User: The target is a DUF2513 domain-containing protein from Anaerotignum: MKLDLNCVRDILSTINDYAEPMYLPPDEFCKLLPEYNRSEILYCCRRLHEGNFLNVYFVELPDSFPYEVPRISYIGDLTFQGHEFLASIQEPDVWKRILSLFGKGCFASLKVVSELASSLTLEVLKAKINLGS

The starting design is a 92-residue minibinder: GINGLTPEEFERKILEPALEEARREGISREDYRIWASATGDLSRAVYFIVELLAAGRRGKMLRILIRQAEKLAKIVRRLRREAIRRARARRR

The predicted pose of the binder on its target:
């Protein structure tokens, strides 16, 4: 399954805008993102968790095979790094550049995407300060 | 704590007692896995409820988790009962 960066940003925004600490079961979480199907949403949540942007709670059984994908139990809140990632890609100029480089079906890790987004955010900020601007 | 159950805490507090009961009753591996998984979901819901109450948060999330815990409690009870029934049928 290819990673949809629009889905990633919408997940981050939805969690950031949630008024309370988040501990949603997957079916309840997916209701907040009706434009995406369940498998796509949860795939993006796993990638966000792997990058340390999102707290995700799993159920792992002790007799699981090493290659078995653990089931998501609950979706939690953004990490500090998740908030930073969201902040960088909320800038329209940064987001447009990220999409042009990776497109809709991103194969790069979200950690790599986040590092680039941070660099672009700094570049955009420096330009605004220098222009006075 | 605020981080929920660690893998070690989940194994010790939830899976070990469930595995011991499964052995005693002769519950199949597949039935055990389904029952233990639902029990873990329930345990986490209860833990999150306690965290929210301790923080004085009585909003929508608390109501969702209480409903989730009530649903899971019924499921866990049913799964355990069915697993024991199947195990006893195998011994006849």
């Amino acid at each position: 399954m290819k990673l949809d960066l629009n889905c990633v940003r919408d997940i981050l925004s939805t969690i950031n805008d949630y008024a309370e600490p988040m501990y949603l079961p997957p079916d309840e979480f997916c209701k907040l993102l009706p434009e995406y199907n369940r498998s796509e949403i949860l795939y993006c949540c796993r990638r966000l968790h792997e990058g340390n942007f999102l707290n995700v709670y799993f159920v792992e059984l002790p007799d699981s095979f090493p290659y078995e994908v653990p089931r998501i139990s609950y979706i939690g809140d953004l990490t500090f790094q998740g908030h930073e990632f969201l902040a960088s890609i909320q800038e329209p100029d940064v987001w447009k550049r990220i999409l042009s480089l990776f497109g809709k079906g991103c194969f790069a890790s979200l950690k790599v995407v986040s590092e680039l987004a941070s660099s672009l955010t700094l570049e955009v900020l420096k330009a605004k300060i220098n222009l006075g601007s | 704590g605020i981080n929920g159950l660690t893998p070690e805490e989940f194994e010790r507090k939830i899976l070990e007692p469930a595995l011991e009961e499964a052995r005693r009753e002769g519950i199949s591996r597949e039935d055990y896995r389904i029952w233990a998984s639902a029990t873990g979901d329930l345990s986490r819901a209860v833990y999150f409820i306690v965290e929210l109450l301790a923080a004085g948060r009585r909003g929508k999330m608390l109501r969702i988790l209480i409903r989730q815990a009530e649903k899971l409690a019924k499921i866990v009870r049913r799964l355990r009962r069915e697993a024991i029934r199947r195990a006893r049928a195998r011994r006849r």

Where do they meet?

Advisor: The binder's second helix lies against target strand residues Y57, S73 and Y74. Its third helix meets the target loop from Y18 to P25, while its first helix and the start of the second reach another loop, around L61 to D63. All structures and binding outcomes here come from computation, not experiment.

User: What does the binder swap Q68->R do?

Advisor: Predicted binding is far weaker. Q68, in the third helix, rests against target P25. A longer, charged arginine may fit poorly there, but the mutant cannot be placed reliably, so its contacts are unknown. The starting design remains the incumbent, the best so far and the base for each new mutant.

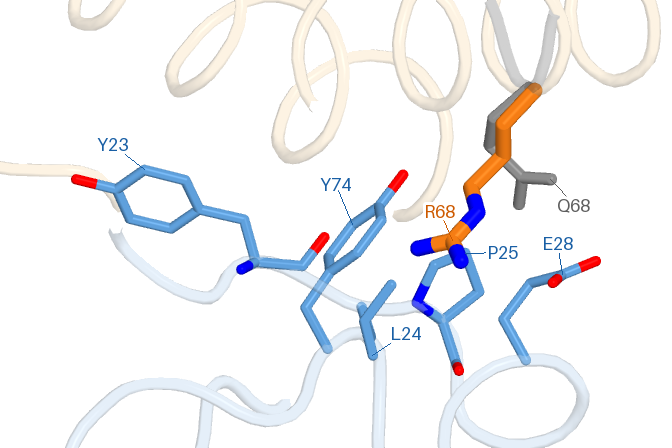
Q68->R is overlaid on the earlier pose near target Y23, P25 and Y74, with the old side chain gray, the new one orange and target residues blue. Dashes in these pictures mark polar contacts in a single prediction; the description keeps to bonds found in a majority of the models.

User: And R57->H, in the loop before the third helix?

Advisor: This is a much poorer predicted binder. Binder R57 leans on target P21, and histidine's shorter, stiffer side chain may suit that spot badly. With no dependable model of the complex, that remains a guess.

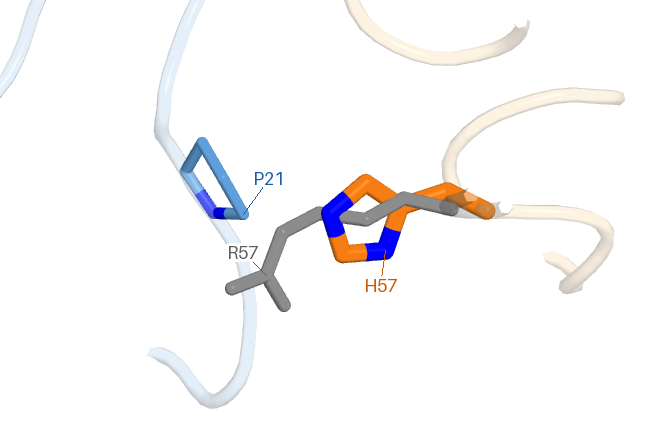
R57->H is overlaid on the earlier pose beside target P21.

User: What about E11->M/G40->A?

Advisor: Predicted affinity rises, and this mutant becomes the incumbent. Neither original residue has a stable target contact. Now A40, in the second helix, sets its methyl group against target V59, and M11, in the first, grazes target F58 and E60. Binder Y32 also gains contact with target D63. Added nonpolar contact and alanine's preference for helices could both contribute, though neither swap is tested alone.

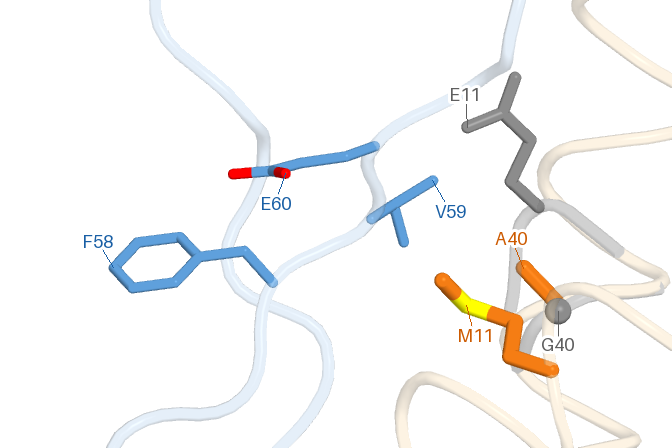
E11->M/G40->A is shown with target F58, V59 and E60, the old binder overlaid on the new pose.

User: How does F48->A fare?

Advisor: It is expected to hurt badly. Binder F48, in the second helix, nestles among target Y23, Y57 and Y74. The mutant has no trustworthy placement, but losing the ring would presumably leave a gap between those tyrosines.

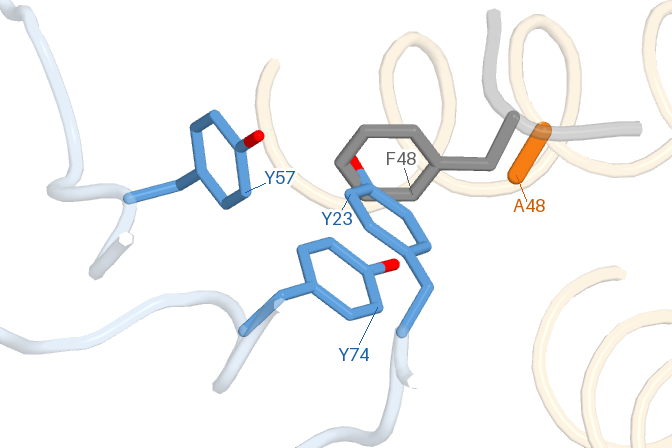
F48->A is shown among target Y23, Y57 and Y74.

User: What happens with K60->H?

Advisor: Predicted affinity falls sharply, and the binding arrangement becomes uncertain. Binder K60, early in the third helix, makes a backbone hydrogen bond to target E20. Histidine has the same backbone, so that contact does not explain the loss.

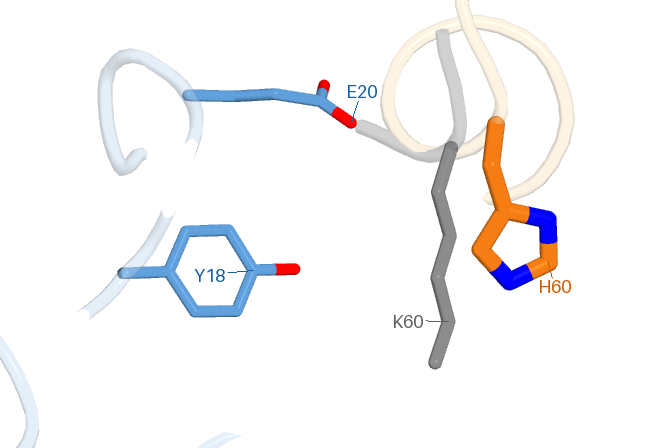
K60->H is overlaid on the earlier pose near target Y18 and E20.

User: And F48->L?

Advisor: Predicted binding is much weaker, with no reliable complex. Leucine is hydrophobic, but smaller than phenylalanine and not flat. Together with the alanine result, this suggests that target Y23, Y57 and Y74 favor a broad aromatic face.

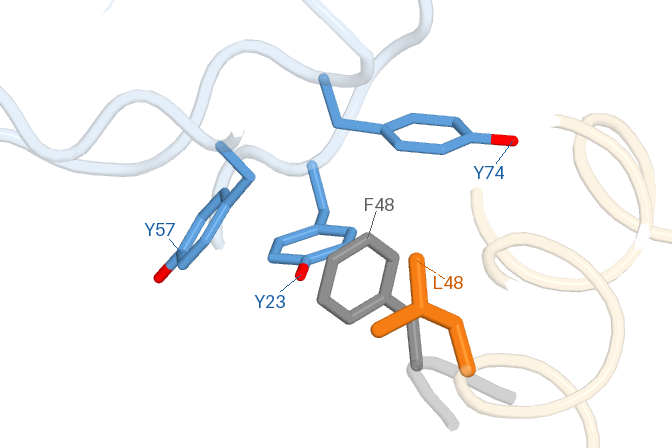
F48->L is shown with target Y23, Y57 and Y74.

User: What comes of E16->R/R29->K/Y32->F?

Advisor: The combination is expected to help, and all three swaps enter the incumbent. Position 16, in the first helix, has no lasting target contact before or after. In the second helix, K29 gives up arginine's salt bridge and hydrogen bond to target D63, and its contact with target F65. F32 lies against target P62, whereas Y32 meets D63.

Elsewhere, binder M11 gains target L61 and P62, binder R33 gains target F65 but loses its D63 salt bridge, and binder S37 loses its hydrogen bond to target R71. Nonpolar packing along this loop may outweigh the lost polar bonds, but no single swap can take the credit.

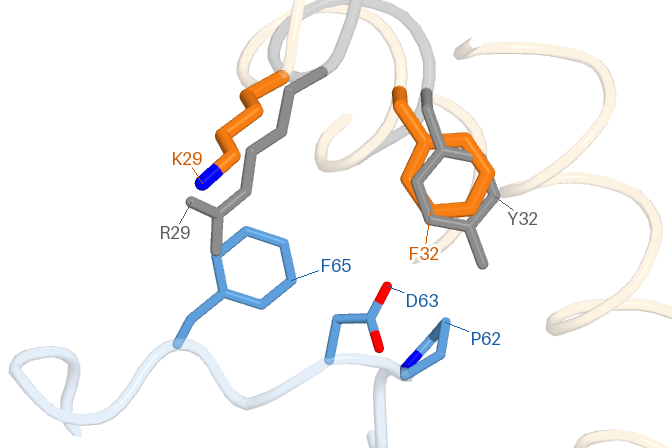
R29->K/Y32->F is shown beside target P62, D63 and F65.

User: How about D41->R?

Advisor: Predicted affinity drops steeply. Binder D41, in the second helix, forms a salt bridge with target R71, a hydrogen bond to S73 and a backbone hydrogen bond to Y74. The mutant's position is unresolved, but reversing the charge probably replaces attraction to R71 with repulsion.

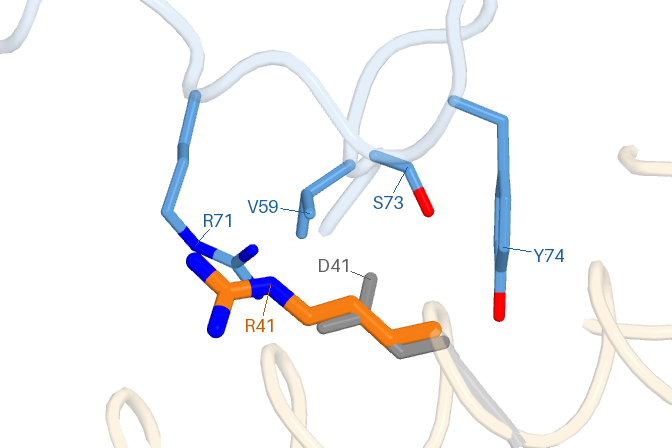
D41->R is overlaid on the earlier pose near target V59, R71, S73 and Y74.

User: What does R44->F/A45->P/L52->R do?

Advisor: It makes a far poorer predicted binder, with no credible placement. In the incumbent's second helix, R44 lies along target Y57 and Y74 and hydrogen-bonds to the F58 backbone, A45 brushes target Y74, and L52 covers target P21 and Y23. Phenylalanine cannot make that side-chain bond, proline tends to break helices, and arginine brings charge to a nonpolar contact. Any of these could be responsible.

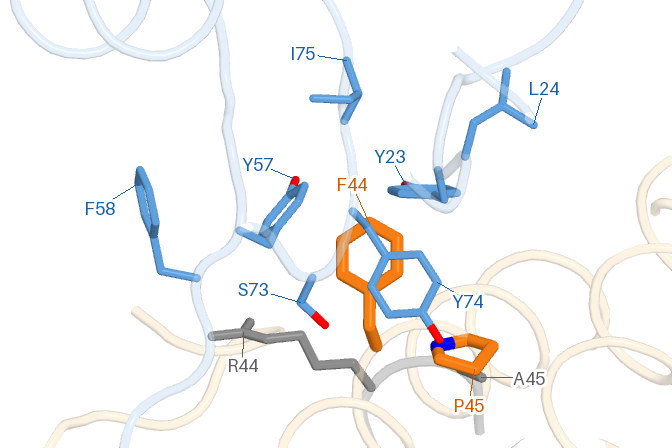
R44->F/A45->P is overlaid on the earlier pose near target Y23, Y57, F58 and Y74.

User: And R57->K?

Advisor: Predicted binding is about the same, so the incumbent keeps R57. Lysine loses the contact with target P21, which therefore seems dispensable. Given the histidine result, a flexible, positive side chain may matter more in this binder loop.

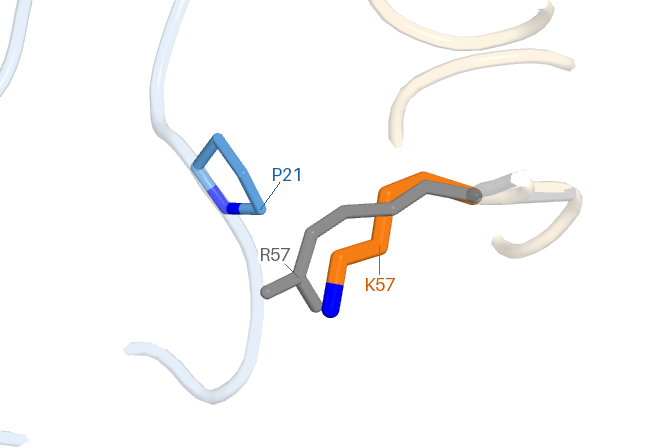
R57->K is shown beside target P21.

User: What about E8->R/S37->E/Q68->T?

Advisor: Together they are expected to hurt greatly. Beforehand, binder E8 in the first helix has no regular partner, S37 skims target V59, L61 and R71, and Q68 touches target P25. Glutamate might crowd position 37, and threonine is less suited to a helix than glutamine, but the complex is too uncertain to assign blame.

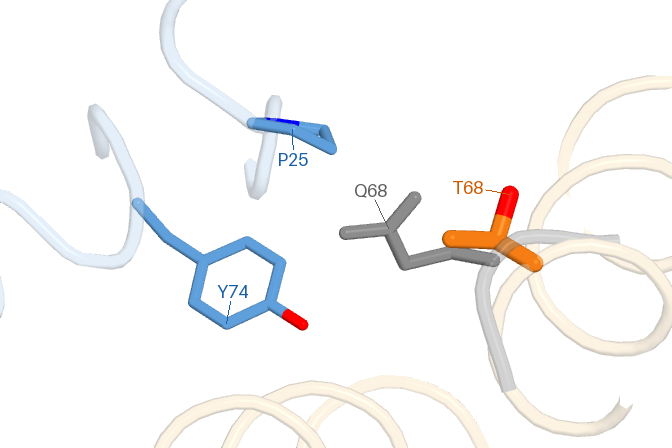
Q68->T is overlaid on the earlier pose near target P25 and Y74.

User: How does F48->L fare in the current incumbent?

Advisor: Again predicted binding is far weaker, without a dependable placement. The swaps adopted since do not appear to compensate for removing the ring from among target Y23, Y57 and Y74.

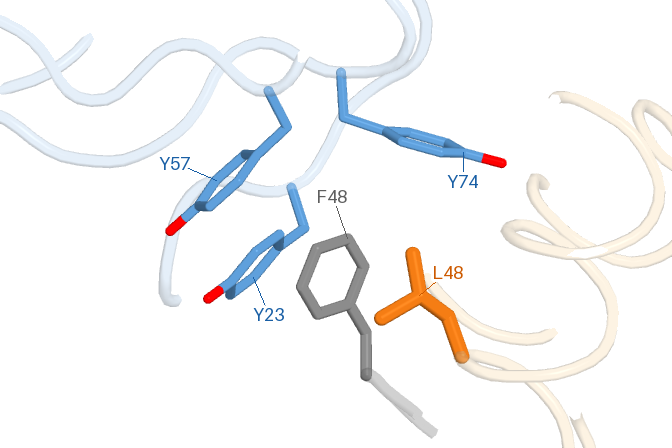
F48->L is shown among target Y23, Y57 and Y74.

User: And R23->K?

Advisor: Predicted affinity is essentially unchanged, and the incumbent stays. Neither residue at this first-helix position holds a target contact, and the charge is preserved, which plausibly explains the tolerance.

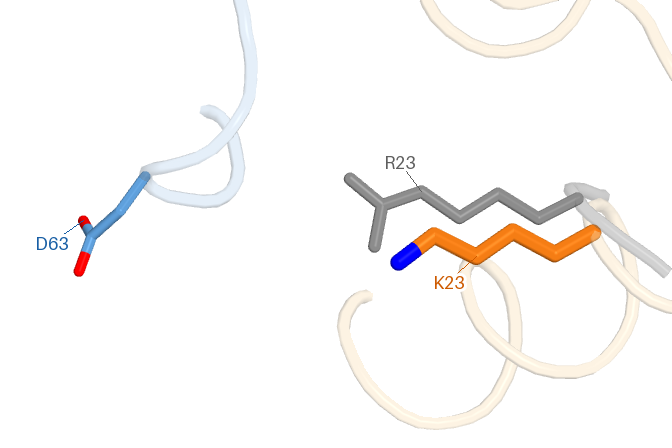
R23->K is shown with target D63.

User: What happens with S37->D/F48->L/I64->M?

Advisor: This mutant is a much poorer predicted binder, and its contacts cannot be established. It puts a charge where binder S37 lightly meets target V59, L61 and R71, and reshapes the third-helix residue that rests on target L24. Since F48->L is very damaging alone, it could account for the result, leaving the other swaps unjudged.

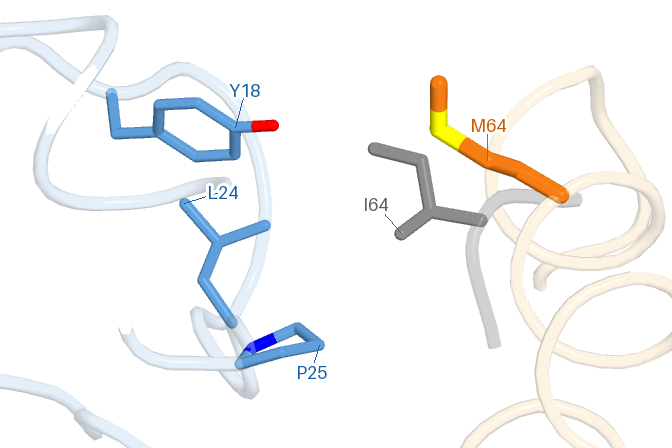
I64->M is overlaid on the earlier pose near target Y18, L24 and P25.

User: How about G59->Y?

Advisor: Predicted affinity falls a long way. Binder G59, in the loop before the third helix, only just reaches target E20. Tyrosine may be too bulky, or may disfavor a turn that glycine allows, though no reliable structure confirms either idea.

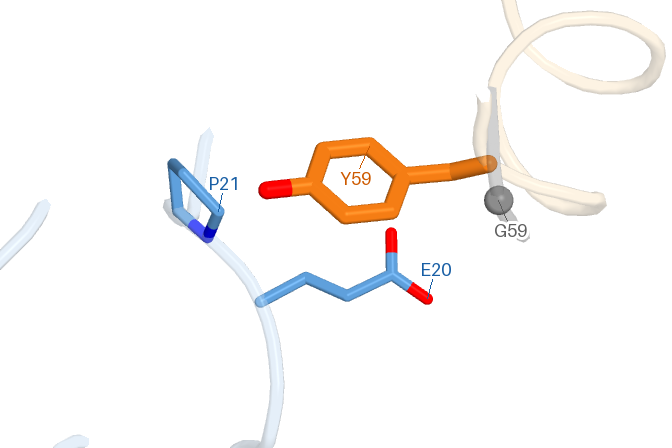
G59->Y is overlaid on the earlier pose beside target E20 and P21.

User: What does R44->Y do?

Advisor: Predicted binding is stronger, making this the incumbent. Like arginine, binder Y44 contacts target Y57 and Y74 and hydrogen-bonds to the F58 backbone, but it also fits against F58 and S73. A ring bearing a hydroxyl seems to offer broader packing while preserving the polar link.

The first helix changes partners too: binder P7 and E8 reach target Y57, and binder R12 forms a salt bridge with target E60. Meanwhile binder M11 loses target L61 and P62, and binder R33 loses target F65.

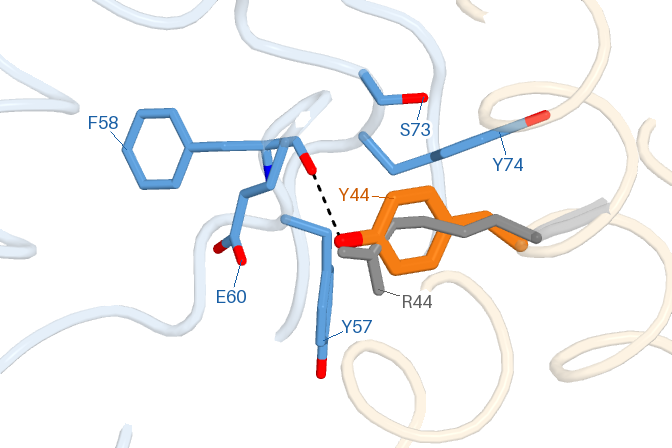
R44->Y is shown with target Y57, F58, E60, S73 and Y74.

User: And L19->F/F32->I/D41->E?

Advisor: Predicted binding is weaker, so the incumbent stands. In the first helix, F19 keeps leucine's contact with target P62 and adds D63, while binder I32 loses phenylalanine's hold on both. Binder E41 retains the salt bridge to target R71 and the backbone bond to Y74, and now leans on Y74, but drops the S73 hydrogen bond.

Binder S37 bonds to target R71, and binder Q68 meets target P25 and Y74, yet the contacts of binder P7, E8 and R12 disappear. The losses apparently outweigh the gains, although the swaps cannot be separated.

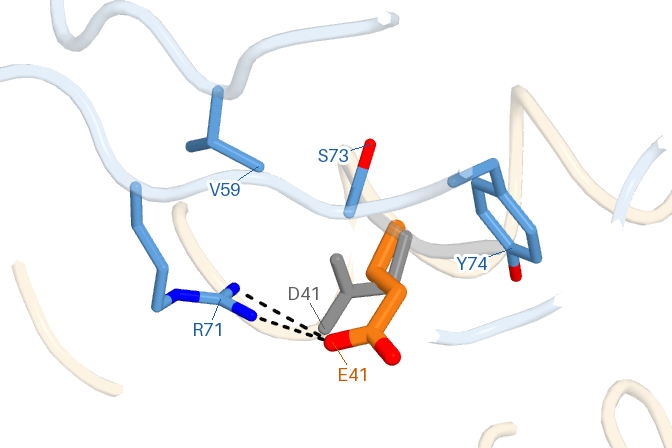
D41->E is shown with target V59, R71, S73 and Y74.

User: Which design is best overall?

Advisor: The one carrying E11->M/E16->R/R29->K/Y32->F/G40->A/R44->Y is a far better predicted binder than the start, and its interface is modelled with confidence. Its sequence is: GINGLTPEEFMRKILRPALEEARREGISKEDFRIWASATADLSYAVYFIVELLAAGRRGKMLRILIRQAEKLAKIVRRLRREAIRRARARRR

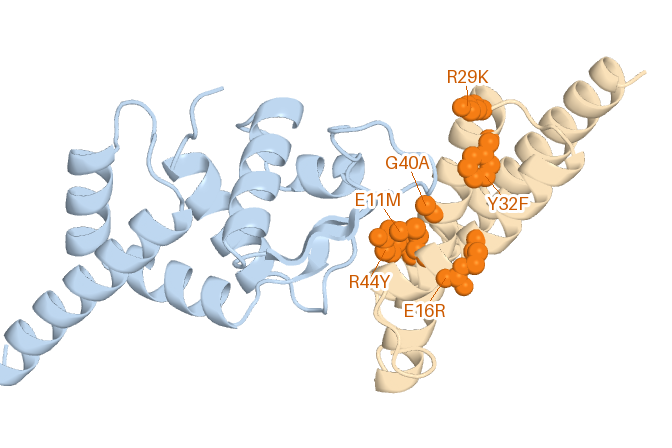
The whole final complex is shown with the target pale blue, the binder pale orange and side chains that differ from the start as orange spheres.

User: What does this target want from a binder?

Advisor: The predictions favor a second helix that presents aromatic rings to the target's tyrosines, with phenylalanine at binder position 48 and a hydrogen-bonding tyrosine at 44. Beside them, they favor a short acid at 41, facing target R71 and S73. Nonpolar M11, F32 and A40 appear to suit the target stretch from V59 to D63, though that evidence comes from combined swaps. Hydrophobic binder residues L52, M61, I64 and L65 cover the target loop from Y18 to L24, but none is tested alone.

The predictions argue against shrinking binder F48, placing arginine at 41 or 68, or introducing histidine at 57 or 60 or tyrosine at 59. Lysine in place of arginine at binder position 23 or 57 is tolerated, with no expected gain.